# Minibinder recognition of a bacterial FAS1-like dehydratase domain-containing protein

Target sequence: MSNEEHDEVRASLEDTIGKPLGPSGPAVAPDDVNVPMIRHWVDALDDQNPIYLDEEAGAASRHGGIVAPPAMLQAWTMPRPMIEGIAERGGSPVEIDEDSPLKTLDRAGYVGTLATNSELEFDRYLRPGDRLESETLMESISNRKRTGLGLGYFVTWVTTYRVDGEIVGTQLFRIFKFDPSTIGGAPS

Starting binder sequence: GDRMKIDYFRLFDQFRREFEKKNGRVSPERLSREFLKVLRELDRRMEELPDPDEDGFIQIPKDLL

Folding the sequences together gives this model.
């Protein structure tokens, strides 16, 4: 028996591949990369690397100036939170896209979520004054797979980050969306 | 060229495996706290662009494990 022949859920998602993930399309950072936000970040993590705040240390580094920590890459384009109505959105600070492929998988019973990959690649660190733009596209959705977590789908998307139209980095993110009721070998 | 590839899940997996070999299973809080210390030091070493793993991703040097 081939699960591919009877996988109507996967078939229903084919048209989402290569298209934007989420309702908004490309995002523009609400602020330039800036030292106050970098300070907040490094203070929260107790990160004392001097290249993030000390002008002299930054200038002496391979970057030639102060730079933002690479881990902040996705933080700059995160949408501002919507507190109004948050209880109705299950605690989500952002609008829920009811048409998203992730929501479709939830409705089909694949409510478990495990992050499996977050691959960040970039040519340079961001600098104060960079205005970051991002666009996230669906890269792939696997056929239904059985794993130790049960039946599910690997879902992969790629976010491309740009400054002034030039790519400065990408992030590939993969999750496994699974049906917890199928843990332990339940038949498909 | 000089692209930097980082996967924080790979880094955590590398750290956790080596840390648990030495210390046995520990609380998630302790594991996270010790991982953060290693991440801070790794971040300072990225001025030298550490040798990558076989897939080209940044890895934790053995002397930090």
């Amino acid at each position: 028996m081939s699960n591919e022949e009877h996988d109507e859920v996967r078939a229903s998602l084919e048209d989402t591949i290569g298209k934007p993930l989420g309702p908004s399309g490309p995002a523009v950072a609400p602020d330039d990369v800036n030292v106050p936000m970098i300070r907040h970040w490094v203070d929260a993590l107790d990160d004392q690397n001097p290249i993030y705040l000390d002008e002299e240390a930054g200038a002496a580094s391979r970057h030639g100036g102060i730079v933002a920590p690479p881990a902040m890459l996705q933080a700059w384009t995160m949408p501002r939170p919507m507190i109004e109505g948050i209880a109705e959105r299950g605690g989500s600070p952002v609008e829920i896209d009811e048409d998203s492929p992730l929501k479709t998988l939830d409705r089909a019973g694949y409510v478990g979520t495990l992050a499996t990959n977050s691959e960040l690649e970039f040519d340079r660190y961001l600098r104060p004054g960079d205005r970051l733009e991002s666009e996230t596209l669906m890269e792939s959705i696997s056929n239904r797979k059985r794993t130790g977590l049960g039946l599910g789908y690997f879902v992969t998307w790629v976010t491309t980050y740009r400054v002034d139209g030039e790519i400065v980095g990408t992030q590939l993110f993969r999750i496994f969306k699974f049906d917890p009721s199928t843990i332990g070998g339940a038949p498909s | 060229g000089d692209r930097m590839k980082i996967d924080y899940f790979r880094l955590f997996d590398q750290f956790r495996r080596e840390f648990e070999k030495k210390n046995g299973r520990v609380s998630p809080e302790r594991l996270s706290r010790e991982f953060l210390k290693v991440l801070r030091e790794l971040d300072r070493r990225m001025e030298e662009l550490p040798d990558p793993d076989e897939d080209g991703f940044i890895q934790i040097p053995k002397d930090l494990l």

All structures and binding effects described here came from computation, not experiment.

## The binder's strand and first helix

F9I, in the binder's first helix, left predicted affinity about the same. Phe9 had rested against target Ala115, Asn117 and Ser118, and the branched isoleucine reached Thr116 as well. Binder Asp7 gained hydrogen bonds to target Asn117 and the Ser118 backbone, while binder Ile6 lost contact with target Phe122, perhaps offsetting the gain. The parent sequence was retained.

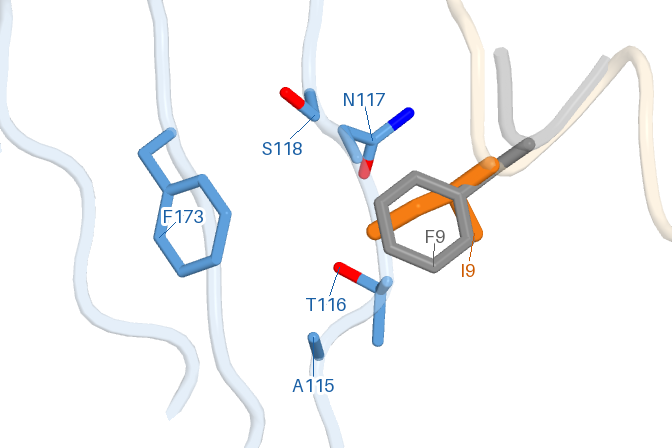
F9I beside target Ala115 through Ser118 and Phe173, with the old side chain gray, the new one orange and target residues blue. These views use one predicted model apiece and draw its polar contacts as dashes; the text follows the consensus of the predictions, so the two can differ.

I6Q was predicted to weaken binding greatly and was dropped. In the binder's strand, Ile6 had formed a backbone hydrogen bond with target Leu120 and lain against Phe122. The new design could not be placed reliably, possibly because a polar amide suited these hydrophobic neighbors poorly.

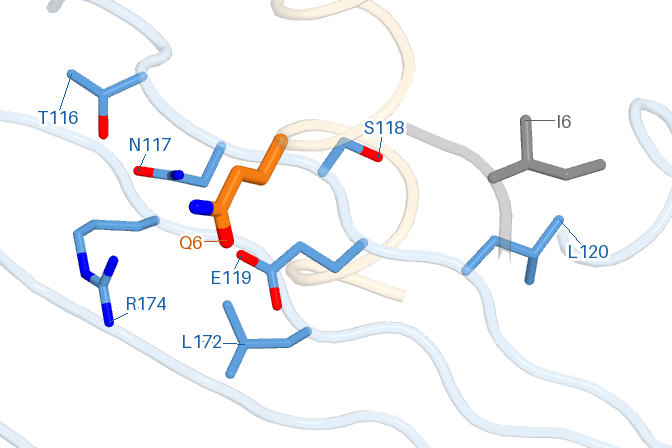
I6Q overlaid on the parent's pose, near target Thr116 through Leu120.

R3K/Y8Q/L49A had an essentially neutral predicted effect. In the binder's opening loop, Lys3 kept arginine's salt bridge to target Glu121 and added one to Asp123. Where helical Tyr8 had only grazed target Ala71 and Ser118, glutamine hydrogen-bonded to Ser118. Shortening binder loop residue Leu49, however, removed its contact with target Arg62. Gains and losses may have balanced, and the parent sequence stayed.

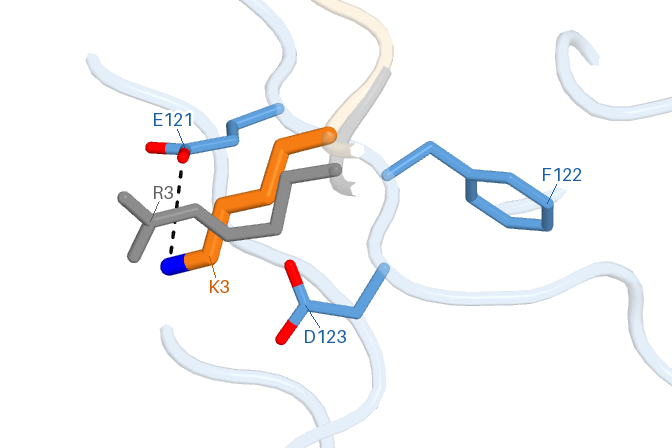
R3K beside target Glu121, Phe122 and Asp123.

## The second helix and the loops

R3L/L36F/R40Q/E47D was inferior by the score and was set aside. Binder Arg3 had paired with target Glu121. In the binder's second helix, Arg40 had hydrogen-bonded to the backbone of target Leu45 and Asp46, while Leu36 and Glu47 made only marginal contact. No dependable pose emerged. Removing two positive charges facing acidic surfaces was a plausible cause, although no edit was isolated.

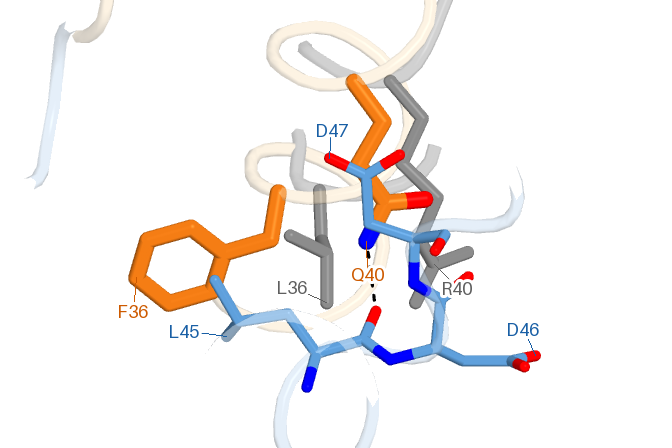
R40Q and L36F near target Leu45, Asp46 and Asp47.

Predicted affinity was much lower for K5H/F9L/E47D, which was also discarded. Binder Lys5, in the strand, had lain along target Glu121, and binder Phe9 against Ala115, Asn117 and Ser118. Histidine offered less reach and charge than lysine, but with the binding geometry uncertain, its effect could not be separated from those of the two helical edits.

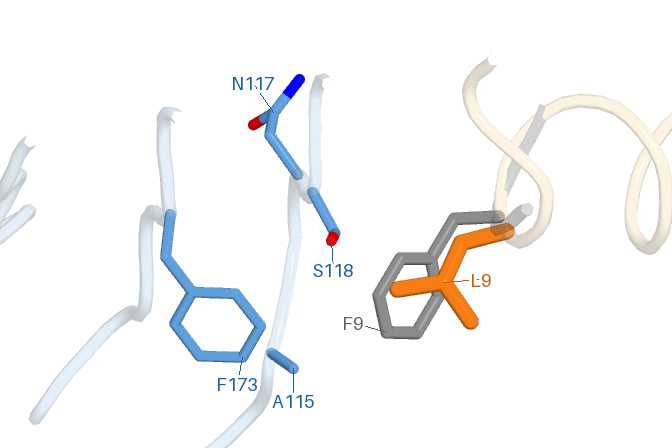
F9L overlaid on the parent's pose, near target Ala115, Asn117, Ser118 and Phe173.

For M4Y/Y8M/F57R, the predicted effect was negative, and the parent sequence stood. Binder strand residue Met4 had nestled among target Pro70, Phe122 and Tyr125, with a backbone hydrogen bond to Phe122. Binder Tyr8 had been peripheral, and loop residue Phe57 had leaned on target Glu119. Arginine might have complemented that acid, but the model found no convincing arrangement to show it.

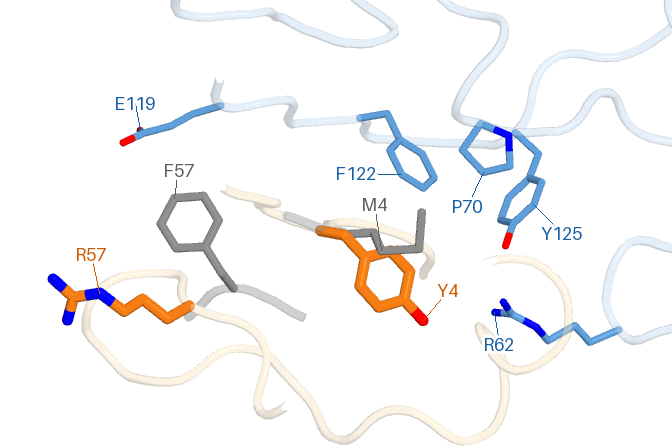
M4Y and F57R with target Arg62, Pro70, Glu119, Phe122 and Tyr125.

F57D alone was predicted to weaken binding and was not kept. It replaced the ring against target Glu119 with a short acid, and the pose became uncertain. Lost packing, charge repulsion or both could have been responsible.

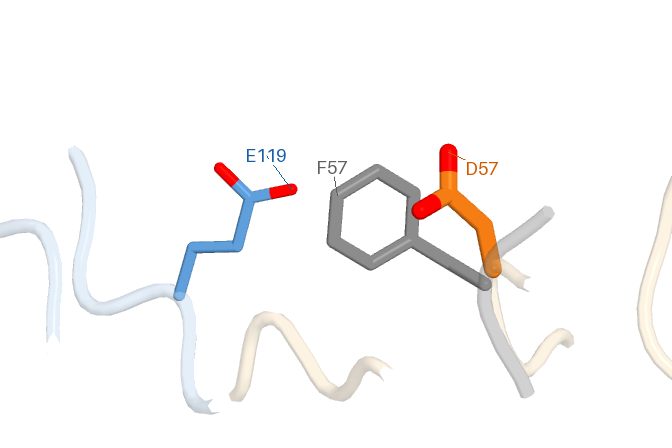
F57D beside target Glu119.

Y8L/E47D/F57Y gave lower predicted affinity and was rejected. Binder Tyr8 and Glu47 had only brushed the target, the latter around Ile51 and Ser61 through His63, and tyrosine preserved the ring that had met target Glu119. These modest edits left no trustworthy pose, and the earlier contacts did not explain why.

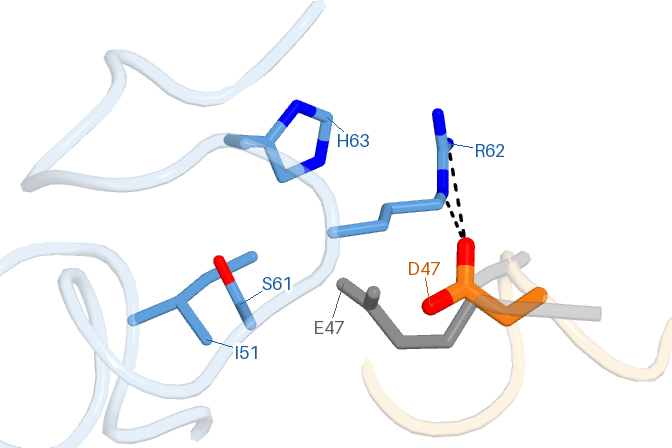
E47D near target Ile51, Ser61, Arg62 and His63.

## The strand pairing and the surface around target Arg62

K5V/I6L/R44L/F57H was far inferior by the score and went no further. It altered the binder's contacts with target Glu121 (Lys5), Leu120 and Phe122 (Ile6), and Glu119 (Phe57), along with Arg44, which skirted target Gln48 and Asn49 from the second helix. The complex could not be modelled with confidence. Several supports for the strand pairing may have been disturbed at once.

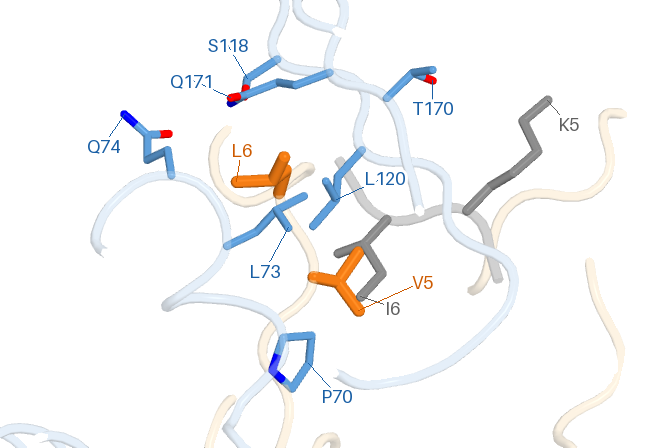
I6L and K5V overlaid on the parent's pose, near target Pro70, Leu73, Gln74, Ser118 and Leu120.

M4F was predicted to strengthen binding and became the parent sequence. Like methionine, phenylalanine touched target Pro70, Phe122 and Tyr125 and kept the backbone hydrogen bond to Phe122. Its rigid ring probably fitted this largely aromatic patch better than a flexible chain had. Binder Ile6 gained packing against target Leu120, although binder Arg3 lost its salt bridge to Glu121.

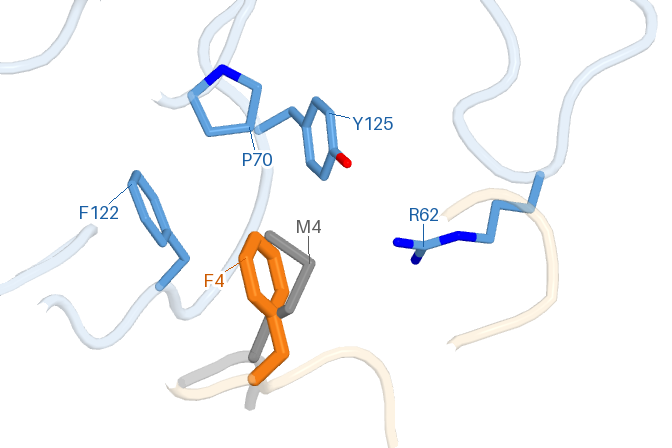
M4F among target Arg62, Pro70, Phe122 and Tyr125.

The predicted effect of Y8F/R44A/E47Y was strongly negative, so it was abandoned. In the new parent sequence, binder Tyr8 lay against target Leu120 and binder Arg44 against Asn49, while binder Glu47 touched Ile51 and formed a backbone hydrogen bond to Arg62. The edits removed a hydroxyl, truncated one side chain and replaced an acid with a bulky ring. Without a reliable pose, none could be singled out.

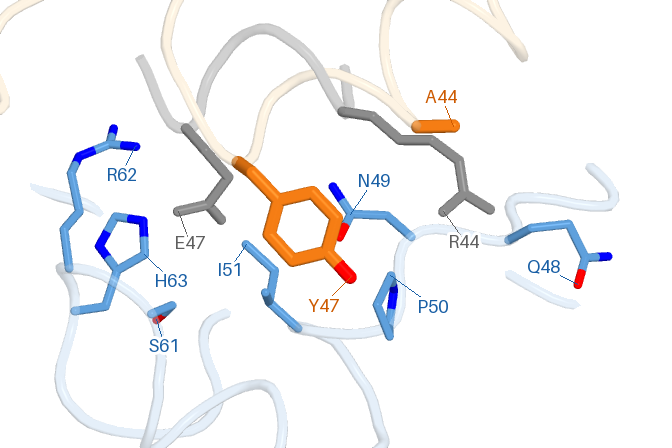
E47Y and R44A near target Gln48 through Ile51 and Ser61 through His63.

F4M/K5R/M46G/E54G had far lower predicted affinity and was not adopted. It took away the ring facing target Phe122 and enlarged the side chain beside target Glu121. Glycine replaced both binder Met46, whose backbone had bonded to target Arg62, and Glu54, a loop residue without stable contact. The pose was unresolved. Besides the lost ring, added flexibility in the second helix and loop may have contributed.

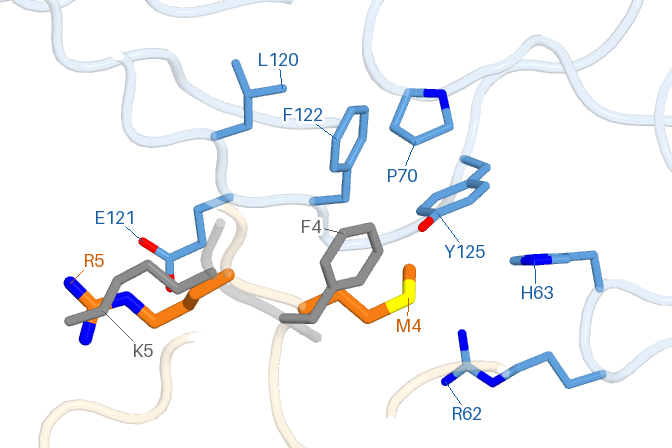
F4M and K5R with target Arg62, His63, Pro70, Leu120 through Phe122, and Tyr125.

F9I/K22R/M46I/E47D was superior by the score and took over as the parent sequence. Binder Asp47 formed a salt bridge with target Arg62, replacing glutamate's backbone bond and Ile51 contact. Binder Ile9 covered target Ala115 through Ser118, as phenylalanine had in the parent. Binder Ile46 lost methionine's bond to Arg62 and only grazed target Tyr125, while Arg22, in the first helix, made no lasting contact.

Elsewhere, binder Arg3 regained its bridge to target Glu121 and binder Asp7 bonded to Asn117, though binder Phe4 and Ile6 lost packing on Tyr125 and Leu120, respectively. The added polar contacts may have helped, but F9I alone had been neutral and E47D had appeared in several inferior designs, so credit belonged to the combination.

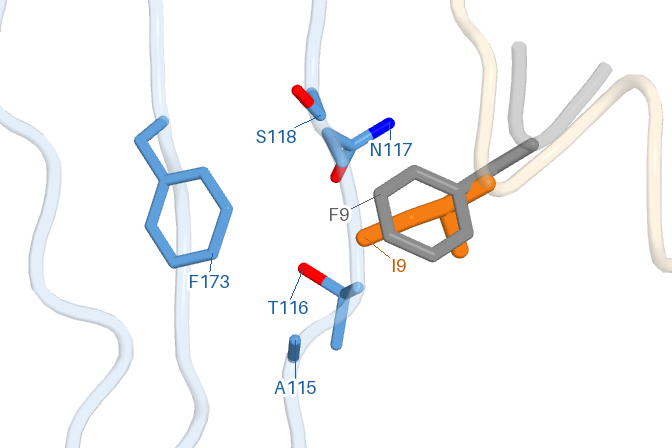
F9I beside target Ala115 through Ser118 and Phe173.

## Binder position 4 and its surroundings

F4I/K5R/Y8F/I9M was predicted to weaken binding sharply, leaving the parent sequence in place. All four binder positions had lined the target strand: Phe4 at Phe122, Lys5 at Leu120 and Glu121, Tyr8 at Ser118 and Leu120, and Ile9 at Ala115 through Ser118. No credible pose remained, perhaps because so many shapes changed along a closely fitted edge.

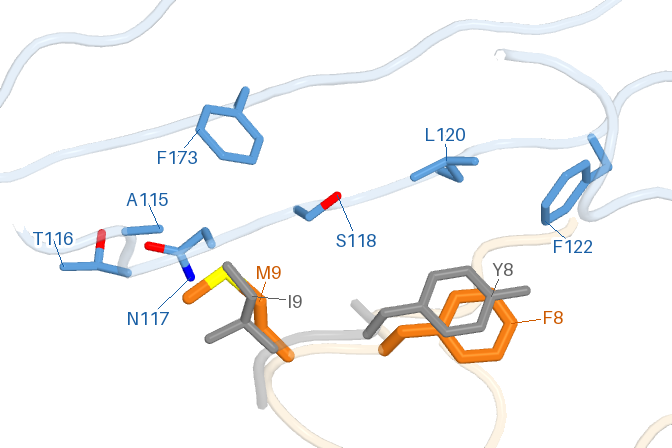
I9M and Y8F overlaid on the parent's pose, near target Ala115 through Ser118, Leu120, Phe122 and Phe173.

With F4Y alone, predicted affinity was much lower, and the design was passed over. Tyrosine kept phenylalanine's packing and backbone bond with target Phe122 and also touched Pro70, so the contacts did not account for the decline. Its hydroxyl had no evident partner and may have been costly to bury.

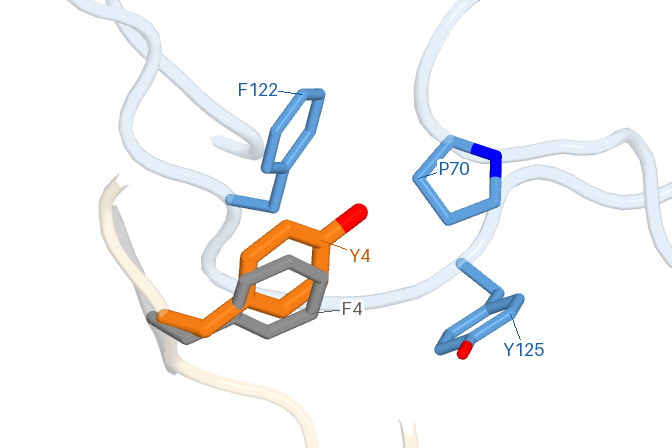
F4Y among target Pro70, Phe122 and Tyr125.

For F4Y/D51P/I58L, the predicted effect was positive, and the edits were kept. Binder Tyr4 held its contacts with target Phe122 but now also rested against Tyr125 and hydrogen-bonded to it. Binder loop positions 51 and 58 had no persistent target contact before or after. Since F4Y alone had fared poorly, one or both loop edits mattered, possibly by stiffening or repacking the binder so that the hydroxyl met a partner.

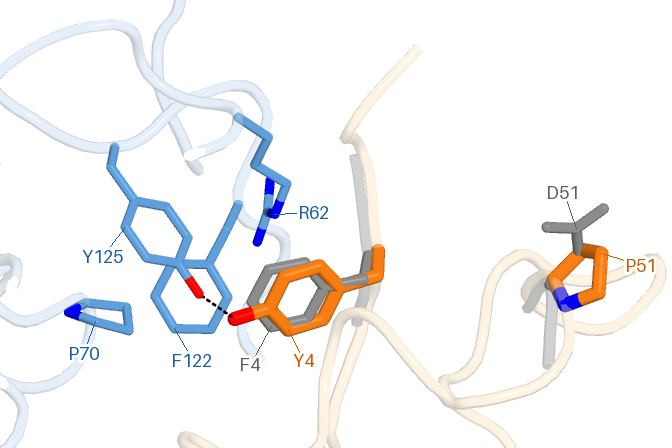
F4Y and D51P with target Arg62, Pro70, Phe122 and Tyr125.

## The whole interface

That design was the best overall, with a confidently modelled interface and far higher predicted affinity than the starting binder. It carried M4Y/F9I/K22R/M46I/E47D/D51P/I58L.

Final binder sequence: GDRYKIDYIRLFDQFRREFEKRNGRVSPERLSREFLKVLRELDRRIDELPPPDEDGFLQIPKDLL

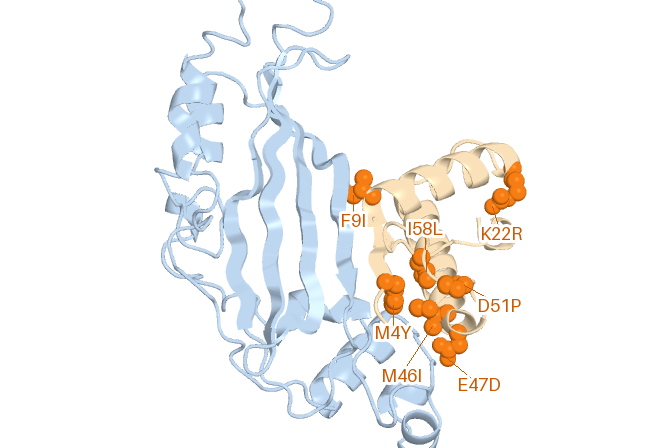
The final complex, with the target pale blue, the binder pale orange and side chains differing from the start as orange spheres.

The predictions favored a binder that paired with the target's exposed strand, through backbone hydrogen bonds from binder positions 4, 6 and 8 to target Phe122, Leu120 and Ser118. Position 4 did best with an aromatic ring: phenylalanine, or tyrosine when accompanied by the loop edits and a bond to target Tyr125. Isoleucine suited position 6, and either isoleucine or phenylalanine served at position 9.

Around this core, the favored design set binder Arg3 against target Glu121 and Asp123, binder Asp7 against Asn117, and binder Asp2 and Asp47 against Arg62. Binder Lys5 and Phe57 packed on target Glu121 and Glu119. From the second helix, binder Arg40 bonded to the backbone of target Leu45, and binder Asp43 to Asn49 and Tyr52.

The predictions most clearly disfavored glutamine at position 6, aspartate at position 57, and tyrosine at position 4 without the accompanying loop edits. Designs that changed several strand residues together, or replaced Lys5, also fared poorly, although individual causes remained unresolved.